The starting design was an antibody Fv against a GyrI-like small molecule binding domain-containing protein from Bifidobacterium. All structures and outcomes here were computed, and none was measured.

Target: MQTVFLIIKQVEGVKHLAGVAATIGDAAKLLAKWEPECPDNFNFLGTKEEYGVTRHLFNIPFNMEYLIYEVPMNSEVPAELFKKEYGGI

Starting design: VH: EVQLVESGGGLVQPGGSLRLSCAASGFTFGAYGTNWVRQAPGKGLEWVGQIQNFYGIITTHYAESVKGRFTISRDDSKNSLYLQMNSLKTEDTAVYYCARIEFEIDGQSEYWGQGTTVTVSS VL: DIVMTQTPLSLSVTPGQPASISCKSSQSVTFYSDDIVLNWVLQKPGQSPQRLIYEASNRDSGVPDRFSGSGSGTDFTLKISRVEAEDVGVYYCMQYYDGRTFGQGTKLEIK

Predicted structure:
Amino acid sequence: MQTVFLIIKQVEGVKHLAGVAATIGDAAKLLAKWEPECPDNFNFLGTKEEYGVTRHLFNIPFNMEYLIYEVPMNSEVPAELFKKEYGGI
Amino acid sequence: EVQLVESGGGLVQPGGSLRLSCAASGFTFGAYGTNWVRQAPGKGLEWVGQIQNFYGIITTHYAESVKGRFTISRDDSKNSLYLQMNSLKTEDTAVYYCARIEFEIDGQSEYWGQGTTVTVSS
Amino acid sequence: DIVMTQTPLSLSVTPGQPASISCKSSQSVTFYSDDIVLNWVLQKPGQSPQRLIYEASNRDSGVPDRFSGSGSGTDFTLKISRVEAEDVGVYYCMQYYDGRTFGQGTKLEIK
Repeated sequence: MQTVFLIIKQVEGVKHLAGVAATIGDAAKLLAKWEPECPDNFNFLGTKEEYGVTRHLFNIPFNMEYLIYEVPMNSEVPAELFKKEYGGI
Repeated sequence: EVQLVESGGGLVQPGGSLRLSCAASGFTFGAYGTNWVRQAPGKGLEWVGQIQNFYGIITTHYAESVKGRFTISRDDSKNSLYLQMNSLKTEDTAVYYCARIEFEIDGQSEYWGQGTTVTVSS
Repeated sequence: DIVMTQTPLSLSVTPGQPASISCKSSQSVTFYSDDIVLNWVLQKPGQSPQRLIYEASNRDSGVPDRFSGSGSGTDFTLKISRVEAEDVGVYYCMQYYDGRTFGQGTKLEIK
């Protein structure tokens, strides 16, 4: 099964789709491009299963997080990936 | 089985240098962060630094107490991690552990080596 | 740097009695995704350290259920419901939110 990597930028709990990559390595290159100060501060913290998909977590400076979801190609994306985690309906 | 084995400890005079090694088996360093942690005699644990391969981007971080004096490197062909210690001080006397301590998400196990002893004394 | 402060630094407990160890961080160690990057580590006499609790409250494989972790934000607690002789050693909290920092350690002894 082929997968793609959705890159969600989260700033103070507000989620935005920042990009899509074919591989986890390409996703990492996008993060390094977008956050050029961050290569010295990046830590890969691991993966979790969330909403039926694999989430990759990276440690990035305070107030900003990137969540990378590995989703099957040609699939519906769980709506939960874009919901605000705190506050709001 | 994952195993981390430290070596290269010994007695060294202040101002001297020493190189520690950590050999890994049962996994490759790949995407994993690997840390050096030390423990002075009768004292608590102190993080020294880490090296991580962030999908082809190698990063190193050091505790302030060792910055500029210690260098972490790795050799993937030997599946080994190194700590180059220069300008050693008596307060660097400790047992030095190689450890993987941040991969607990996704059920991954934490691993510590047995430690190697460094004594900095005249 | 995030400073981790443990209390007490030493604890003497009669076998079968509960024990409680507090850990306070100088700033939050919780991501917006609710991931809490705080572990509890035990070093038994003459041994390498070993993880007991990850993400504040999850027991590692093989850790007895008499150990429990709780807390969020800056305040964390490790509890042992009934201390046994094998529980002696030094307990550390460790954060990995920004850098890596251990608390000072809490030495647990049997009274």

Numbering is sequential along each chain. The Fv lay across the target's strands, with heavy-chain F54 and Y55 in CDR-H2 reaching helical target residues A28 and I24, and CDR-H3 covering target F44 through K48. In CDR-L1, light-chain F31 and Y32 sat against target E65. Light-chain D35 formed salt bridges with target K48 and R55, and light-chain E55 also paired with that lysine.

## Trial 1

Heavy-chain I105W with light-chain D98I ranked about level with the start, which remained the parent, the best design so far. The tryptophan kept its predecessor's contacts and reached target L57, while light-chain position 98 stayed marginal. A hydrogen bond lost between light-chain S33 and target E65 may have offset the added packing.

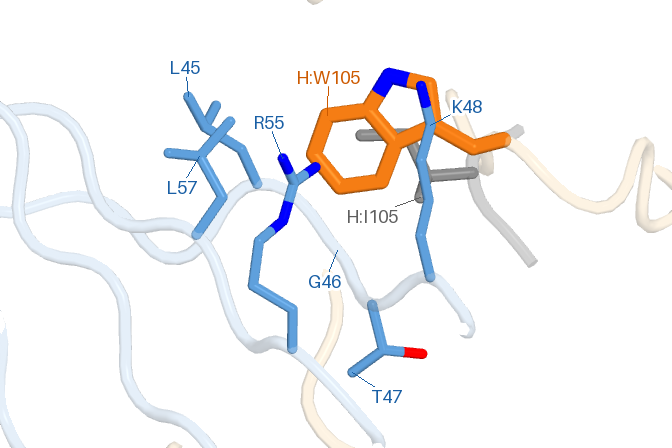
Heavy-chain I105W near target L45, K48 and L57, with the old side chain gray, the new one orange and target residues blue. Each close-up shows one of several predicted models, with close polar atoms joined by dashes; only those that persist from model to model count as bonds in the text.

## Trial 2

Light-chain F31I/Y32A ranked far better and became the parent. Isoleucine packed against target L57 instead of L45, N59 and E65, and alanine gave up the tyrosine's contacts around target Q10. The pose shifted, bringing heavy-chain F54 onto target H56 and I68. Less CDR-L1 bulk may have let the Fv settle better.

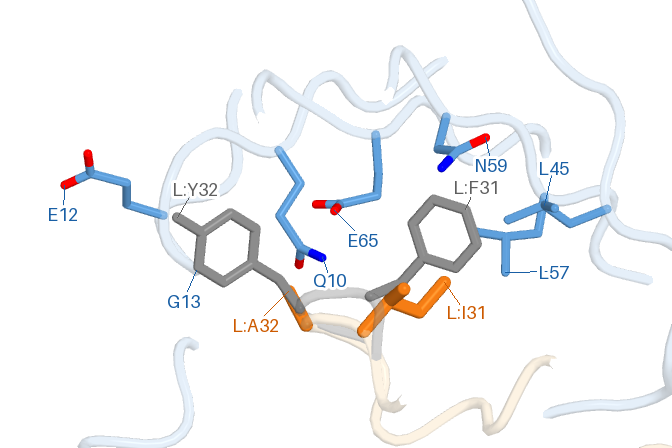
Light-chain F31I/Y32A near target Q10, L45, L57 and E65.

## Trial 3

Heavy-chain Y55L with light-chain S33Q underperformed the parent in silico. Glutamine gained packing against target R55, L67 and E85, but leucine only grazed target I24, where the tyrosine had rested. In the shifted pose, heavy-chain F54 also lost target I68, suggesting a cost in hydrophobic burial.

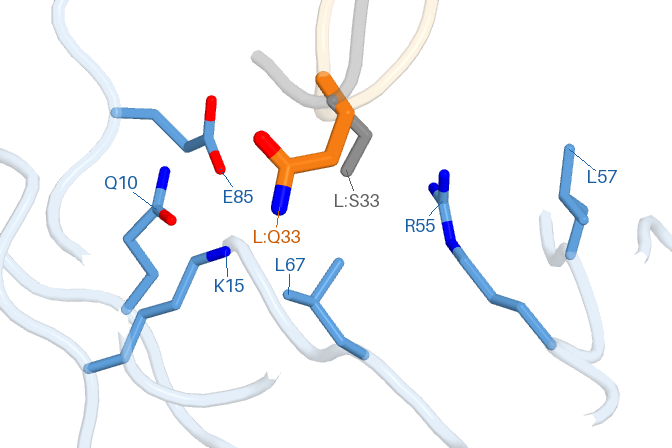
Light-chain S33Q beside target R55, L67 and E85.

## Trial 4

The modelled interface deteriorated sharply with heavy-chain E104N and light-chain S33Y. Heavy-chain position 104 stayed peripheral, whereas the tyrosine, unlike the loosely engaged serine, packed against target Q10, G13 and G87. The Fv moved and heavy-chain F54 lost target H56 and I68, perhaps to accommodate the new ring.

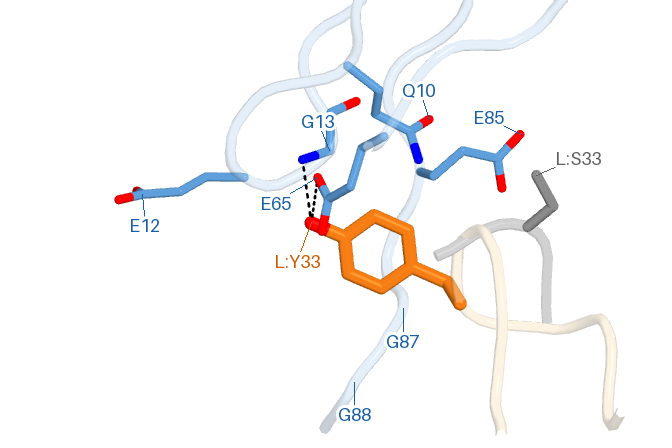
Light-chain S33Y near target Q10, G13 and G87, with the old binder overlaid on the new pose.

## Trial 5

Heavy-chain T59M with light-chain I31V was predicted to stabilize the complex and became the parent. Methionine kept target F42 and exchanged P39 for N43; its flexible, nonpolar chain may suit that aromatic neighbour. Valine eased off target L57, and the light-chain A32 backbone gained a hydrogen bond to target E65. Either edit could be responsible.

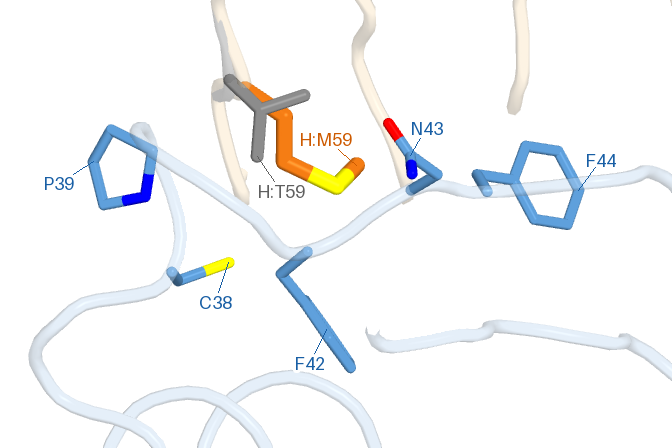
Heavy-chain T59M beside target P39, F42 and N43.

## Trial 6

Heavy-chain I105H with light-chain Q27L left the ranking essentially unchanged, and the parent stood. Histidine met target T47 and K48, where isoleucine had merely brushed target T54. Leucine lay against target F62, as glutamine had. Both positions appeared permissive.

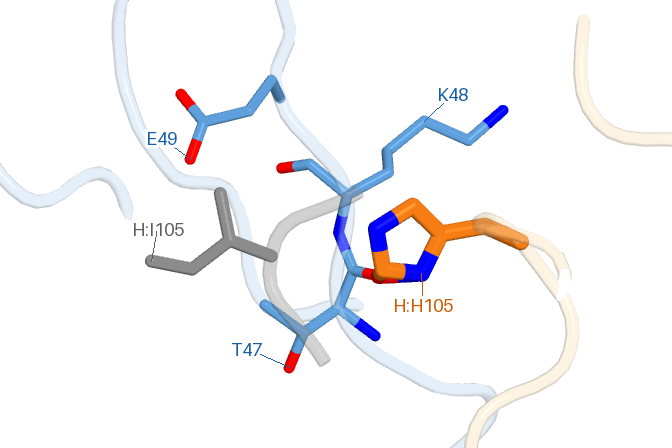
Heavy-chain I105H near target T47 and K48, with the old binder overlaid on the new pose.

## Trial 7

Light-chain V31T/V37P performed much like the parent in silico and was not kept. Threonine, similar in size to valine, likewise skimmed target L45, L57 and E65. Proline lost the packing of light-chain V37 against target L45, apparently at little cost.

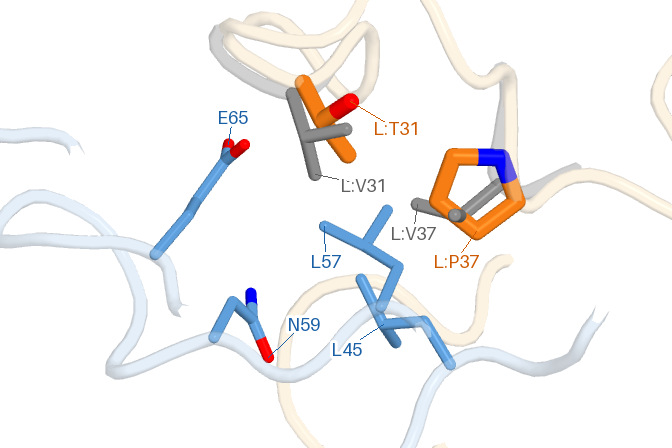
Light-chain V31T/V37P near target L45, L57 and E65.

## Trial 8

Light-chain E55T/Y97F was predicted to destabilize the complex. Threonine abolished the salt bridge to target K48. Phenylalanine, lacking the hydroxyl, lost a hydrogen bond to the target F62 backbone along with packing there, though it retained target N59 and P61. Either polar loss could explain the result.

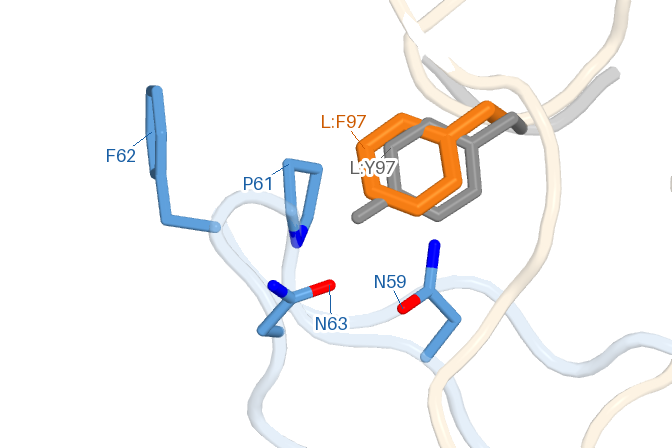
Light-chain Y97F beside target N59, P61 and F62.

## Trial 9

Heavy-chain F54Y with light-chain S33A ranked about the same, leaving the parent in place. Tyrosine preserved most of the ring's packing, losing target I68 but hydrogen-bonding to target H56. Alanine, like serine, made only glancing contact. Roughly conserving size seemed sufficient at both sites.

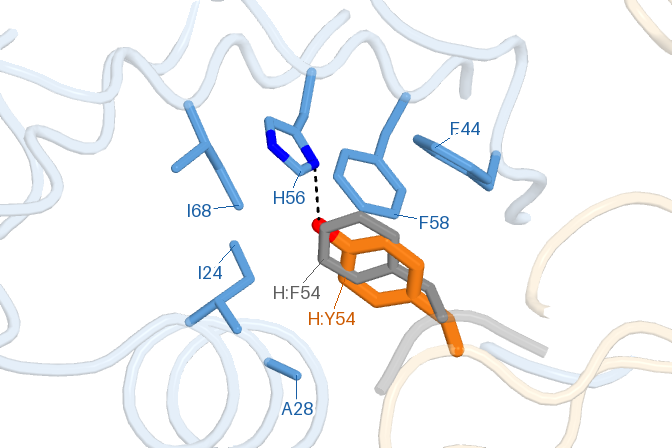
Heavy-chain F54Y among target I24, F44, H56 and F58.

## Trial 10

The modelled interface improved with heavy-chain I57L and light-chain A32Y, and both were carried forward. Leucine traded target A28 for a hydrophobic patch of L31, A32 and F42. The restored tyrosine covered target Q10, E12, G13 and E65, keeping alanine's backbone hydrogen bond. This suggests that its removal had not driven the gain in trial 2.

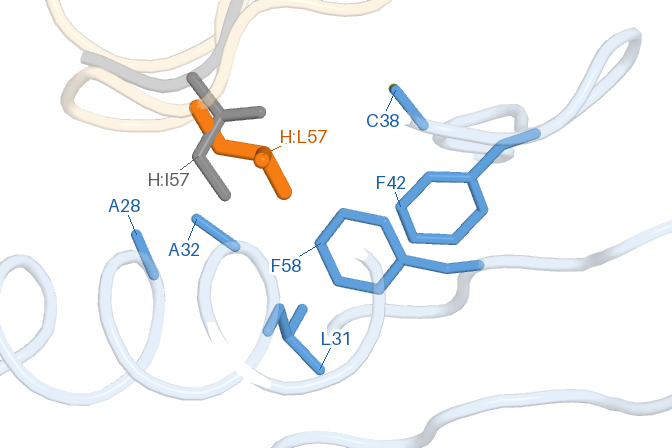
Heavy-chain I57L near target A28, L31, A32 and F42.

## Trial 11

Heavy-chain L57R with light-chain V31Y ranked far worse. The variant could not be placed reliably, so its contacts were unknown. Arginine would bring charge to the nonpolar patch leucine had occupied, and tyrosine might crowd valine's site beside target E65.

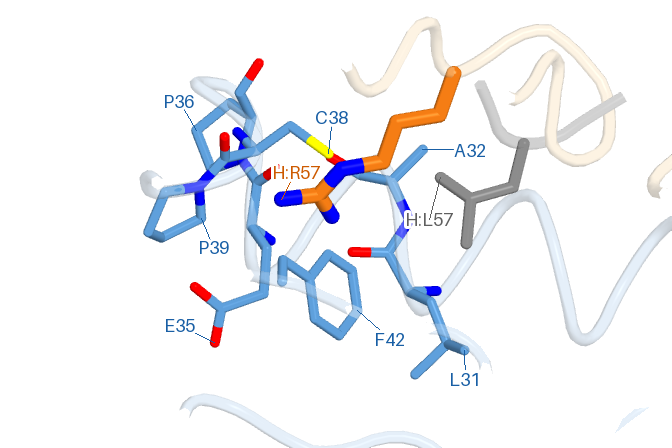
Heavy-chain L57R, overlaid on the parent's pose, near target L31, A32 and F42.

## Trial 12

Light-chain V31Y/S33Q underperformed heavily in silico. The new side chains hydrogen-bonded to target N59 and E85, but valine's packing against target E65 and serine's bonds to target Q10 and E65 disappeared. Heavy-chain F54 again lost target H56 and I68, suggesting that CDR-L1 bulk disturbed distant packing.

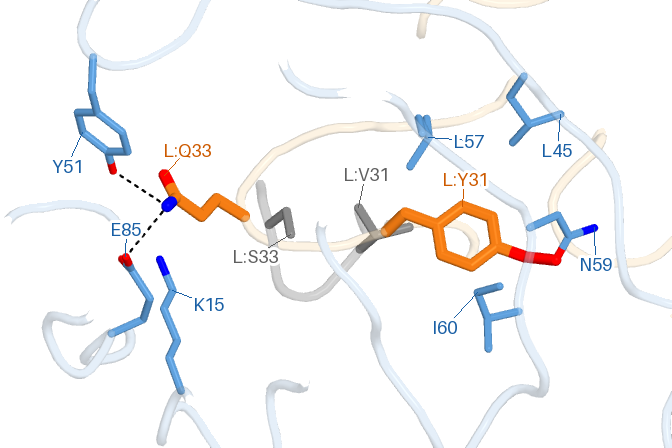
Light-chain V31Y/S33Q near target L45, N59 and E85.

## Trial 13

Heavy-chain F54V/F103Y was predicted to destabilize the complex greatly. Valine retained target F44 and F58 but lost I24, A28, H56 and I68, probably being too short to span them. The tyrosine kept target G46 and swapped F44 for L45.

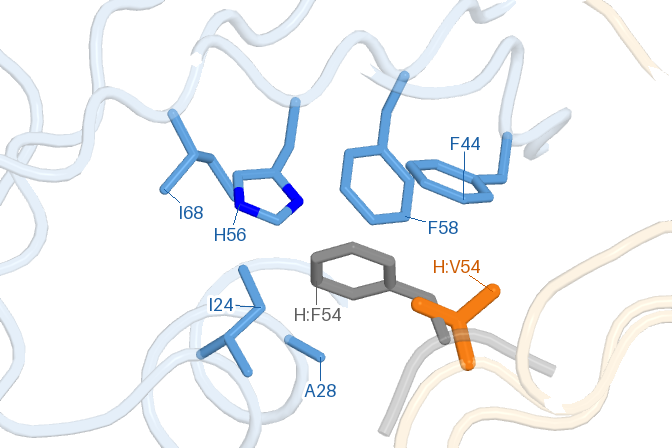
Heavy-chain F54V among target I24, F44, F58 and I68.

## Trial 14

With heavy-chain F29S/M59T, the design ranked far worse. No trustworthy pose emerged. Methionine had packed against target F42, N43, F44 and F58, while heavy-chain F29 had no persistent target contact. Earlier parents had accommodated the threonine, so lost support within CDR-H1 may have contributed.

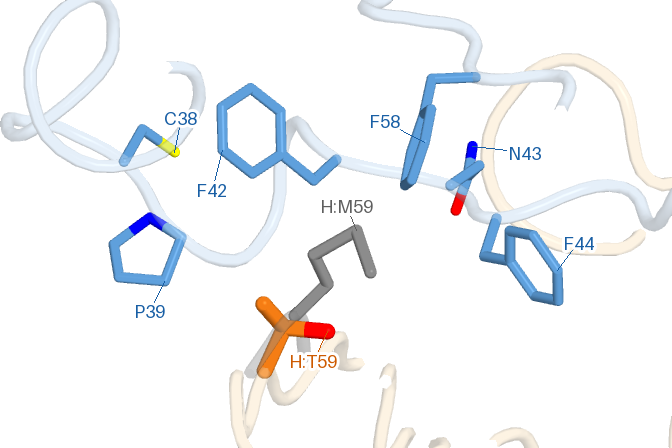
Heavy-chain M59T near target F42, N43, F44 and F58.

## Trial 15

Heavy-chain Y55V/F103Y ranked worse. Valine still met target I24, and the new tyrosine still met target F44 and G46, so the contacts offered no explanation. Trial 13 shared heavy-chain F103Y and fell further, implying that valine cost more at heavy-chain position 54 than at 55.

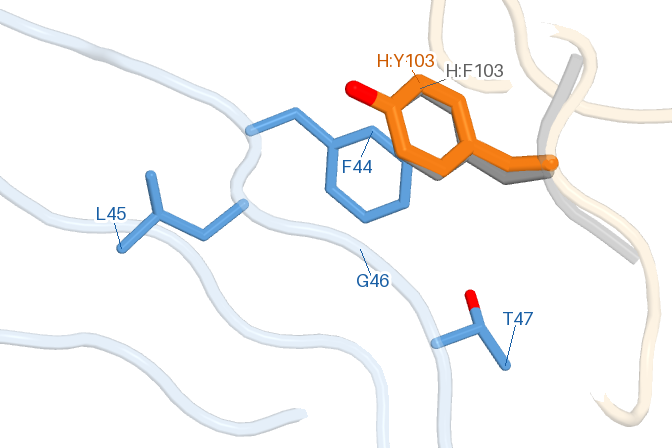
Heavy-chain F103Y beside target F44, L45 and G46.

## Trial 16

Predicted stability hardly changed with heavy-chain Y55W and light-chain G99F, and the parent was retained. Tryptophan maintained the contact with target I24. Phenylalanine reached target N43 and P61, which glycine had not, but heavy-chain L57 and M59 lost target F42 and N43 respectively, possibly cancelling any benefit.

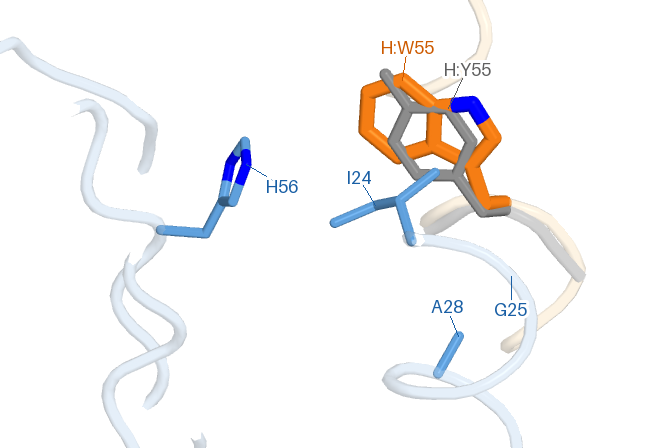
Heavy-chain Y55W near target I24, G25 and A28.

## Trial 17

Heavy-chain L57I with light-chain D35Y underperformed by a wide margin in silico. Its pose was too uncertain to interpret. Leucine had contacted target L31, A32 and F42, but earlier parents had tolerated isoleucine. Removing the aspartate that paired with target K48 and R55 was therefore the likelier cause.

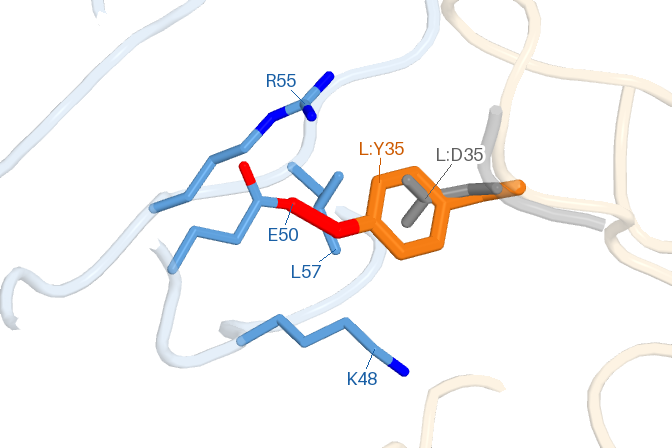
Light-chain D35Y near target K48, R55 and L57.

## What the predictions favor

The best design came from trial 10 and ranked far better than the start. It carried heavy-chain I57L/T59M and light-chain F31V, and its interface was predicted with confidence.

Final design: VH: EVQLVESGGGLVQPGGSLRLSCAASGFTFGAYGTNWVRQAPGKGLEWVGQIQNFYGLIMTHYAESVKGRFTISRDDSKNSLYLQMNSLKTEDTAVYYCARIEFEIDGQSEYWGQGTTVTVSS VL: DIVMTQTPLSLSVTPGQPASISCKSSQSVTVYSDDIVLNWVLQKPGQSPQRLIYEASNRDSGVPDRFSGSGSGTDFTLKISRVEAEDVGVYYCMQYYDGRTFGQGTKLEIK

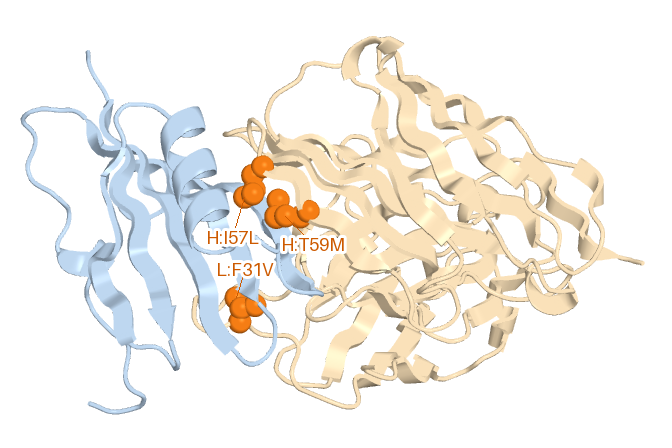
The final complex, with the target pale blue, the binder pale orange and side chains differing from the start as orange spheres.

Because edits came in pairs, preferences at single positions are inferences. On the heavy chain, the predictions favor hydrophobic packing across the target's helical and strand residues: phenylalanine or tyrosine at 54, an aromatic at 55 against target I24, leucine at 57 and methionine at 59 around target F42, and phenylalanine at 103.

On the light chain, they favor small residues at 31 and 33, with Y32 covering target Q10 to G13. They also favor keeping light-chain D35 and E55 opposite the basic patch of target K48 and R55, and light-chain Y97 bonded to the target F62 backbone.

They argue against an aromatic at light-chain 31, bulk at light-chain 33, losing those acids, charge at heavy-chain 57 and shrinking heavy-chain 54. Extra CDR-L1 contacts did not pay when CDR-H2 packing was lost alongside them.